# Fitting a minibinder to a crystallin domain protein

A site that mixes hydrophobic side chains, positive charges and exposed loop backbone poses a chemical problem: a binder must cover the nonpolar surface while compensating any polar groups that it removes from water. Here the site belongs to a beta/gamma crystallin 'Greek key' domain-containing protein from Nostocales, and the binder has 72 residues. All structures and effects on binding come from computational prediction, not laboratory measurement.

Target sequence: MFNFNKQLATVAILTVASVSGTMLTANHASAQSNNGCTGAVKRIELRNAQNQKVFCSQRGVRNVGKLGKQVTRVSVSGGKWKFYTGKNFTGQSVTVSGETTRNLNLRGGVSSFKAVR

Starting binder: QHRRFTADMRAEIQNYLDAFQQWAKNNGYDITASLDGDTITATATGPGTAVLLDFIKDLNDFIDDLEEEEEQ

Predicted complex (target, then binder):
């Protein structure tokens, strides 16, 4: 009785202190969506079937997580990149390079990707 | 030591959080997330709670990759 109200009982506070919890400085470098790697020379964009950007990265990612499930296309701006259906660069893969946007033909989306070579 | 984010790391983390929130919205989950300096705050209600917990694992992996590169 007198439990938490619904909000308290269903709210999970993300405590990423396990990765970096010190709040010595608060720098708000970005408050805009979708600008994390805009203009980068070497970058990729994961895209859905409607060609909307799902995620942009200049770095390899070992686990895209749920974001990758909807991904069917990729845009590459510089470099050679390999895209995988499984986490940690496992499963089926396709390599894409150059300045291009294309369908990946991977079932189940993208779970990881990295620059290669 | 590894408890601070560089400007490049913050941009990458913010980009990931933004993408996740858009994904959550598209899938009908009540999840919000924000980055303030070196602190990430996220909340979820209802069915979104389990999704957020799973996302935290993905986010930690993402940040670990960023931190590994910064320590080089």
């Amino acid at each position: 009785m007198f439990n938490f109200n619904k909000q308290l009982a269903t709210v999970a506070i993300l405590t990423v202190a396990s990765v970096s919890g010190t709040m010595l400085t608060a720098n708000h470098a970005s408050a805009q969506s979708n600008n994390g790697c805009t203009g980068a020379v070497k970058r990729i964009e994961l895209r859905n079937a409607q060609n909307q950007k799902v995620f942009c990265s200049q770095r390899g990612v070992r686990n895209v997580g749920k974001l990758g499930k909807q991904v069917t296309r990729v845009s590459v701006s510089g470099g050679k990149w390999k895209f995988y259906t499984g986490k940690n660069f496992t499963g089926q893969s396709v390599t894409v390079s150059g300045e291009t946007t294309r369908n990946l033909n991977l079932r189940g989306g993208v779970s990881s990707f990295k620059a290669v070579r | 030591q590894h408890r601070r984010f560089t400007a490049d790391m913050r941009a990458e983390i913010q980009n990931y959080l933004d993408a996740f929130q858009q994904w959550a919205k598209n899938n009908g989950y009540d999840i919000t997330a924000s980055l303030d300096g070196d602190t990430i705050t996220a909340t979820a209600t209802g069915p979104g709670t389990a999704v957020l917990l799973d996302f935290i694992k993905d986010l930690n992996d993402f940040i670990d990759d960023l931190e590994e590169e910064e320590e080089q």

Each step makes substitutions in the best binder so far, called the reference, and is judged against it.

## 1. Aspartate 18 to serine and leucine 59 to tryptophan

Asp18, in the binder's first helix, grazes target Gln32, Ser33 and Asn34, while Leu59, in its second helix, grazes target Leu14. With both replaced, predicted binding is weaker. Trp59 rests against target Ile13 and the binder shifts, gaining a salt bridge to target Lys66 but losing packing there and a hydrogen bond to target Asn63. The bulky indole may be responsible, although the substitutions are not tested separately.

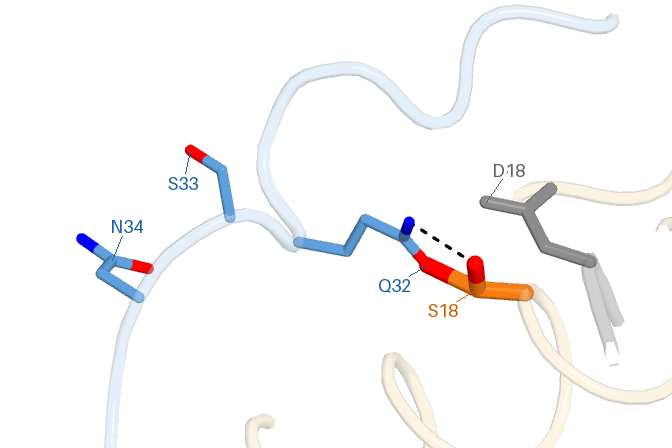
Aspartate 18 to serine, with the old side chain gray, the new one orange, and target Gln32, Ser33 and Asn34 blue. Throughout, dashed lines are the polar contacts of just the one model drawn; the text counts only contacts that most of the models share.

## 2. Tyrosine 16 to methionine

Tyr16, in the first helix, lies against target Phe55 and Leu67 and hydrogen bonds to the backbone of target Val64. Methionine reduces predicted binding, and the binder can no longer be placed reliably. Although hydrophobic, methionine lacks the ring and hydroxyl that probably anchor this helix.

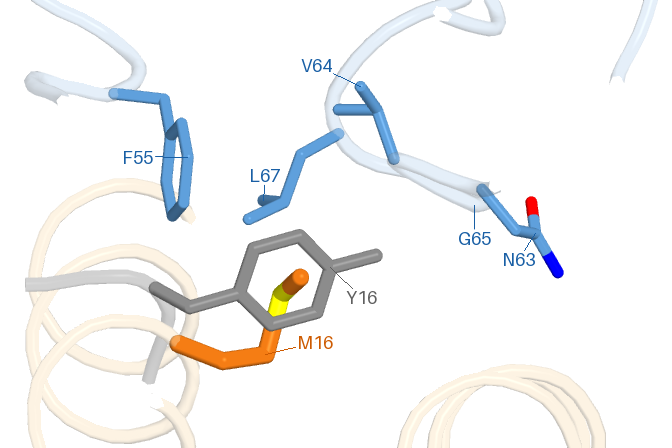
Tyrosine 16 to methionine, beside target Phe55, Val64 and Leu67.

## 3. Tyrosine 16 to isoleucine

A branched side chain now replaces the same tyrosine, which touches target Phe55, Val64 and Leu67. Predicted binding is much weaker, and no dependable arrangement emerges. Hydrophobicity alone seems insufficient, and the shorter, stiffer isoleucine may adapt to the space less well than methionine.

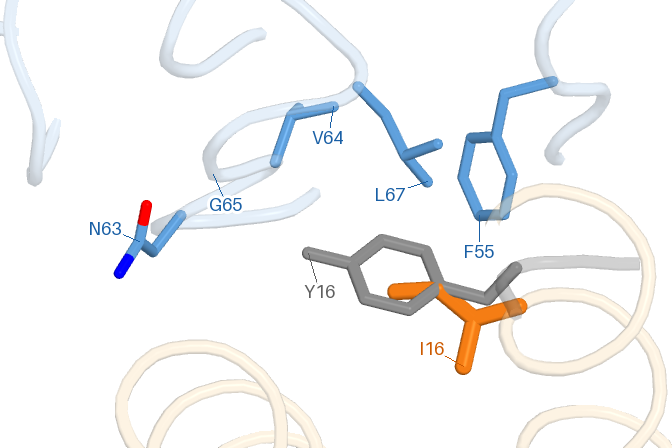
Tyrosine 16 to isoleucine, beside target Phe55, Val64 and Leu67.

## 4. Histidine 2 to proline and arginine 4 to histidine

Both residues sit in the binder's N-terminal loop, without lasting contact with the target. Predicted binding is improved, and this design becomes the reference.

Pro2 brushes target Leu8 and Ala9, while His4 stays free. As the binder shifts, its Leu53 meets target Leu14, its Val51 leaves target Lys66, and its Asp58 loses a hydrogen bond to target Asn63. These mixed changes do not clearly explain the gain, and neither substitution can be credited alone.

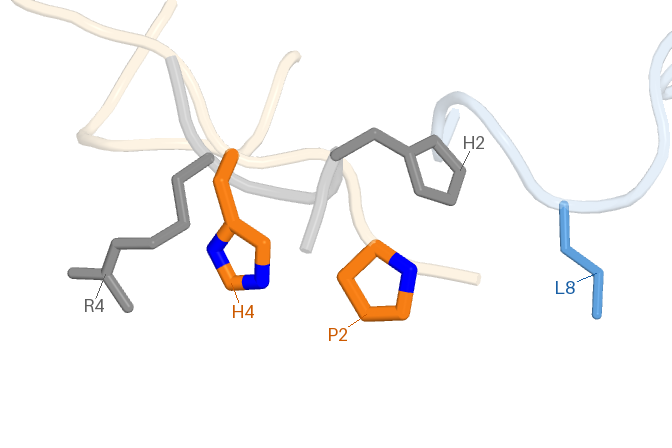
Histidine 2 to proline and arginine 4 to histidine, with target Leu8 and the old binder overlaid on the new pose.

## 5. Alanine 44 to leucine

Ala44, in the binder's second strand, lightly touches target Leu14, Thr15 and Val16. With leucine, predicted binding is reduced. The new side chain only skims target Ala12, Ile13 and Leu14, and binder Leu53 loses its packing on target Leu14. The added bulk apparently displaces the binder without finding a pocket.

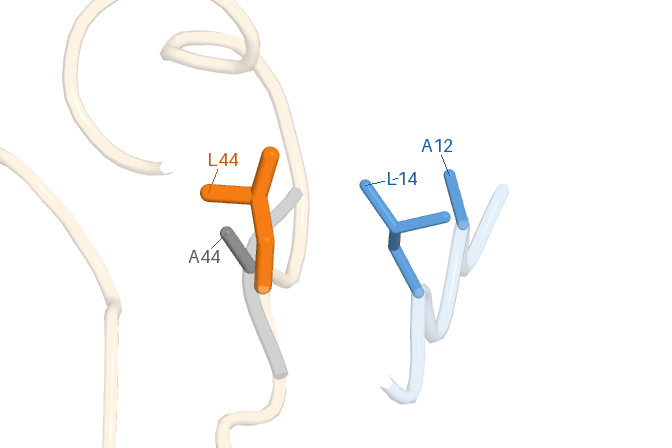
Alanine 44 to leucine, near target Ala12 and Leu14, with the old binder overlaid on the new pose.

## 6. Aspartate 54 to glycine and glutamate 70 to aspartate

In the reference, these second-helix residues make only marginal contact, Asp54 with target Lys66 and Glu70 with target Arg59. Predicted binding is greatly reduced. The binder shifts, with Gly54 still near target Lys66 and Asp70 making no persistent contact. Such small contact changes hardly explain the loss. Both substitutions lower helix propensity, so a less stable helix is one possible cause.

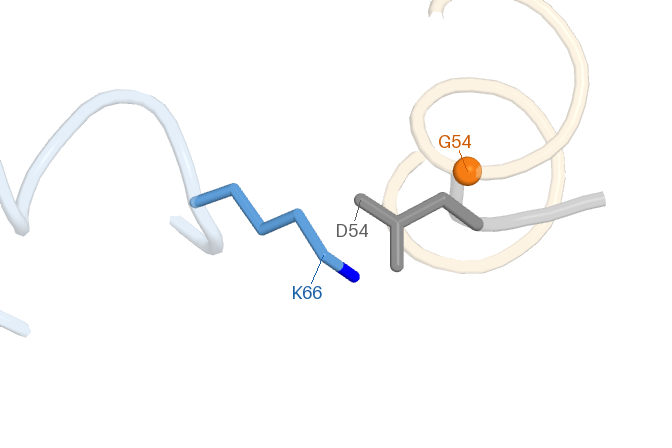
Aspartate 54 to glycine, beside target Lys66.

## 7. Aspartate 8 to arginine

Asp8, in the first helix, has no regular partner on the target. Reversing its charge makes predicted binding stronger, and Arg8 is carried forward. The contacts do not explain why: Arg8 lies near the like charge of target Arg59, and binder Leu53 leaves target Leu14 as the pose changes. The benefit may be indirect.

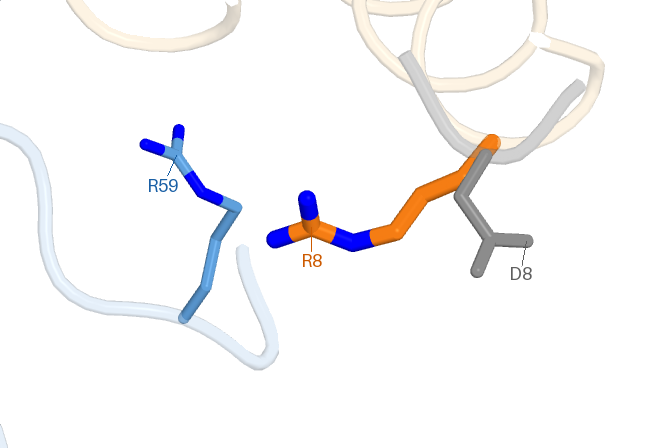
Aspartate 8 to arginine, near target Arg59.

## 8. Phenylalanine 62 to tyrosine

Phe62, in the second helix, presses against target Phe55 and Val61. Predicted binding is improved with tyrosine, which joins the reference. Tyr62 keeps both contacts and shows no new hydrogen bond to the target. Its hydroxyl may suit the polar rim of this hydrophobic patch while the ring preserves the fit.

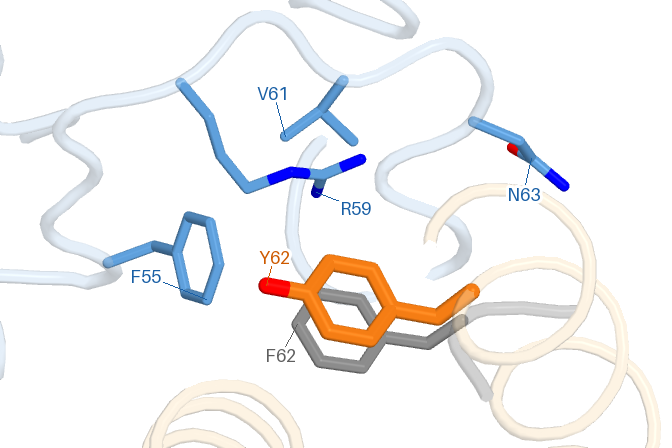
Phenylalanine 62 to tyrosine, among target Phe55, Arg59, Val61 and Asn63.

## 9. Threonine 43 to serine

Thr43, in the second strand, just reaches target Leu14. Predicted binding is essentially unchanged, so the reference keeps threonine. The binder shifts and Ser43 finds no stable partner, suggesting that the missing methyl group contributes little.

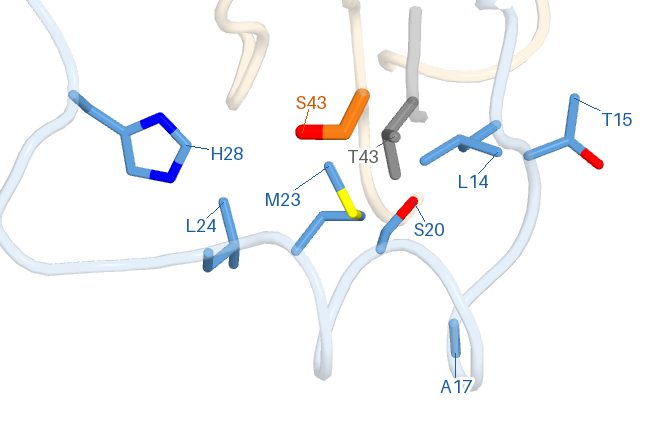
Threonine 43 to serine, with target residues including Leu14, Thr15 and Ala17.

## 10. Aspartate 65 to tyrosine

Asp65, in the second helix, forms salt bridges with target Arg59 and Arg62, and also packs against the latter and hydrogen bonds to its backbone. Tyrosine makes predicted binding far weaker, leaving the binder's placement uncertain. A large neutral ring cannot form these salt bridges and probably crowds the target loop.

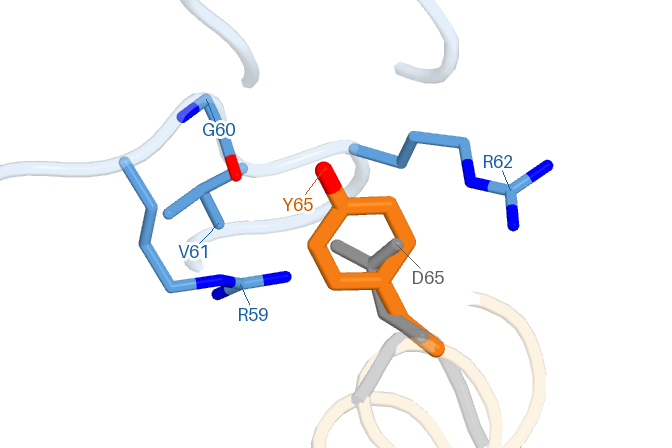
Aspartate 65 to tyrosine, overlaid on the earlier design's pose beside target Arg59, Gly60, Val61 and Arg62.

## 11. Tryptophan 23 to valine

Trp23, in the first helix, covers target Lys66 and Leu67. Predicted binding stays about the same, and tryptophan is retained.

Val23 nestles against target Val54, Leu67 and Gln70. In the shifted pose, binder Glu12 and Asp58 gain salt bridges to target Arg59 and Lys66 respectively, while binder Asp61 and Asp65 lose polar contacts. The gains and losses plausibly cancel.

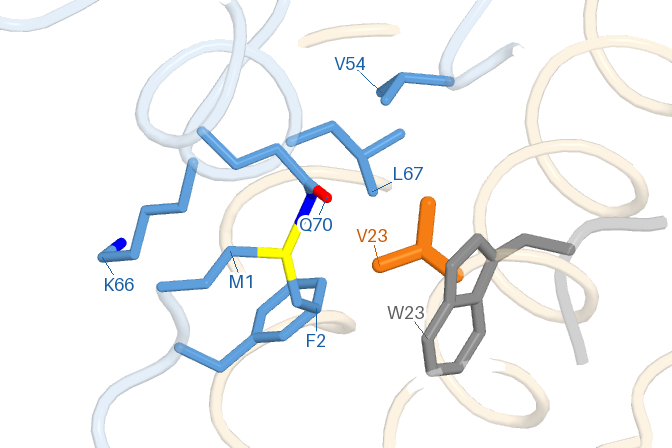
Tryptophan 23 to valine, near target Val54, Lys66, Leu67 and Gln70.

## 12. Tyrosine 16 to lysine

Binder Tyr16 still contacts target Phe55 and Leu67 and the backbone of target Val64. Predicted binding is sharply reduced with lysine, and the complex has no reliable geometry. Like methionine and isoleucine, lysine lacks the ring and hydroxyl, and it would probably also bring a charge against nonpolar surface.

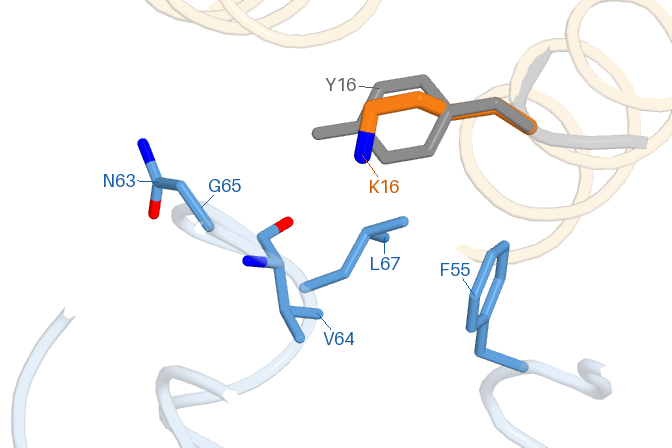
Tyrosine 16 to lysine, overlaid on the earlier design's pose beside target Phe55, Val64 and Leu67.

## 13. Alanine 44 to leucine and aspartate 65 to asparagine

Binder Ala44 now skims target Val16 and Ala17, while Asp65 pairs with target Arg59 and Arg62. Together the substitutions weaken predicted binding.

Leu44 makes no lasting contact. Asn65 keeps the packing and backbone hydrogen bond at target Arg62 but loses the salt bridges. Target Arg59 instead pairs with binder Glu12 and parts from binder Leu66. The lost charge may matter, but Leu44 alone is unfavorable in step 5, so the blame cannot be apportioned.

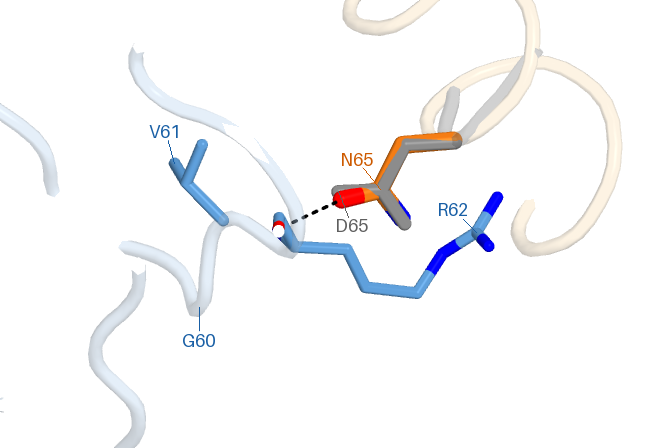
Aspartate 65 to asparagine, beside target Gly60, Val61 and Arg62, with the old binder overlaid on the new pose.

## 14. Threonine 39 to lysine and threonine 43 to serine

These second-strand threonines brush target Ala12 and Leu14 respectively. Predicted binding is about level with the reference, which stands. After a shift, Lys39 has no consistent partner and Ser43 grazes target Val16. Both positions appear peripheral.

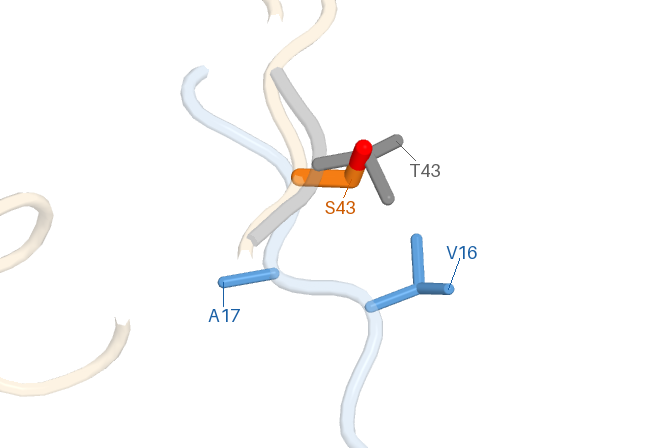
Threonine 43 to serine, near target Val16 and Ala17, with the old binder overlaid on the new pose.

## 15. Phenylalanine 55 to leucine

The binder's own Phe55, in the second helix, makes no sustained contact with the target. Leucine leaves predicted binding effectively unchanged and is not adopted. The pose moves, but Leu55 also stays off the target, which probably explains the tolerance.

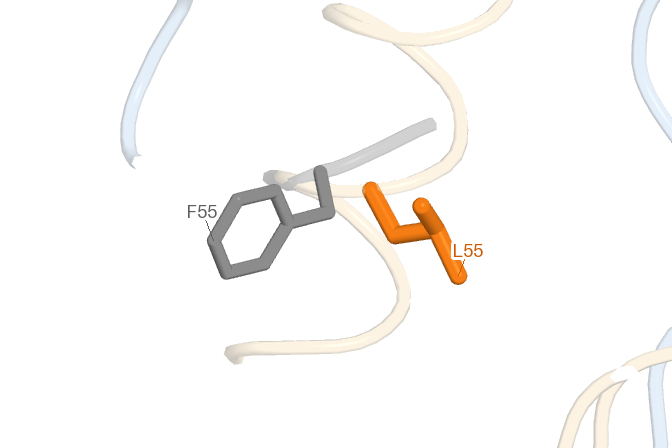
Phenylalanine 55 to leucine, with the old binder overlaid on the new pose and no target residue close enough to draw.

## 16. Glutamate 12 to isoleucine and glutamate 68 to alanine

Glu12, in the first helix, leans on target Arg59, and Glu68, in the second, forms a salt bridge with target Arg62. Predicted binding is much the same, so the reference stays. Ile12 preserves the packing, Ala68 loses the salt bridge, and a shift lets binder Tyr62 hydrogen bond to target Arg59, possibly in compensation.

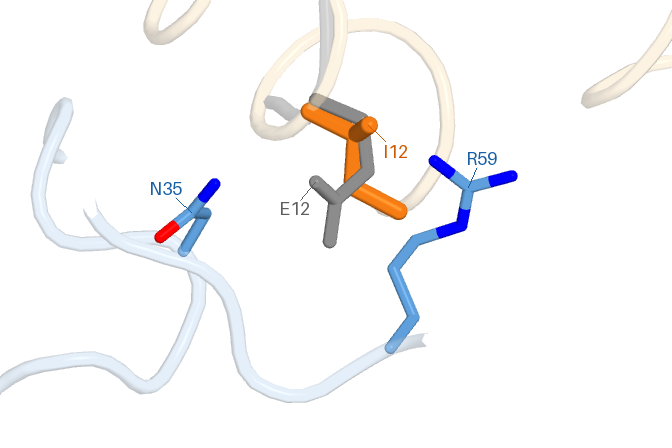
Glutamate 12 to isoleucine, near target Asn35 and Arg59, with the old binder overlaid on the new pose.

## What the target asks of a binder

The best design is the one from step 8, with far stronger predicted binding than the start and a confidently modelled interface. It carries histidine 2 to proline, arginine 4 to histidine, aspartate 8 to arginine and phenylalanine 62 to tyrosine.

Final binder: QPRHFTARMRAEIQNYLDAFQQWAKNNGYDITASLDGDTITATATGPGTAVLLDFIKDLNDYIDDLEEEEEQ

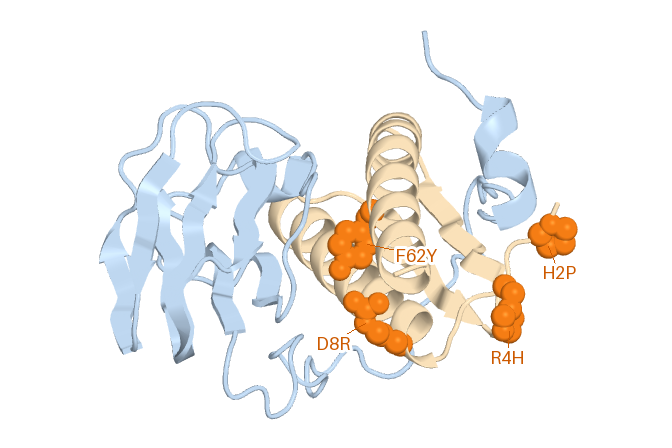
The final complex, with the target pale blue, the binder pale orange and the side chains that differ from the start as orange spheres.

The predictions favor tyrosines at binder positions 16 and 62, covering target Phe55, Val61 and Leu67, with Tyr16 also bonding to the target backbone. They favor a compact acidic side chain at position 65, facing target Arg59 and Arg62. Binder Glu68 and Glu69 add salt bridges there, although that of Glu68 appears replaceable. The binder's Pro2 and His4, as a pair, and its Arg8 are also favored, for unclear reasons.

Binder positions 12, 23, 39, 43, 55 and 68 tolerate the substitutions tried. The predictions disfavor nonaromatic residues at 16, a bulky neutral ring at 65 and leucine at 44, along with the pairs Ser18 with Trp59 and Gly54 with Asp70.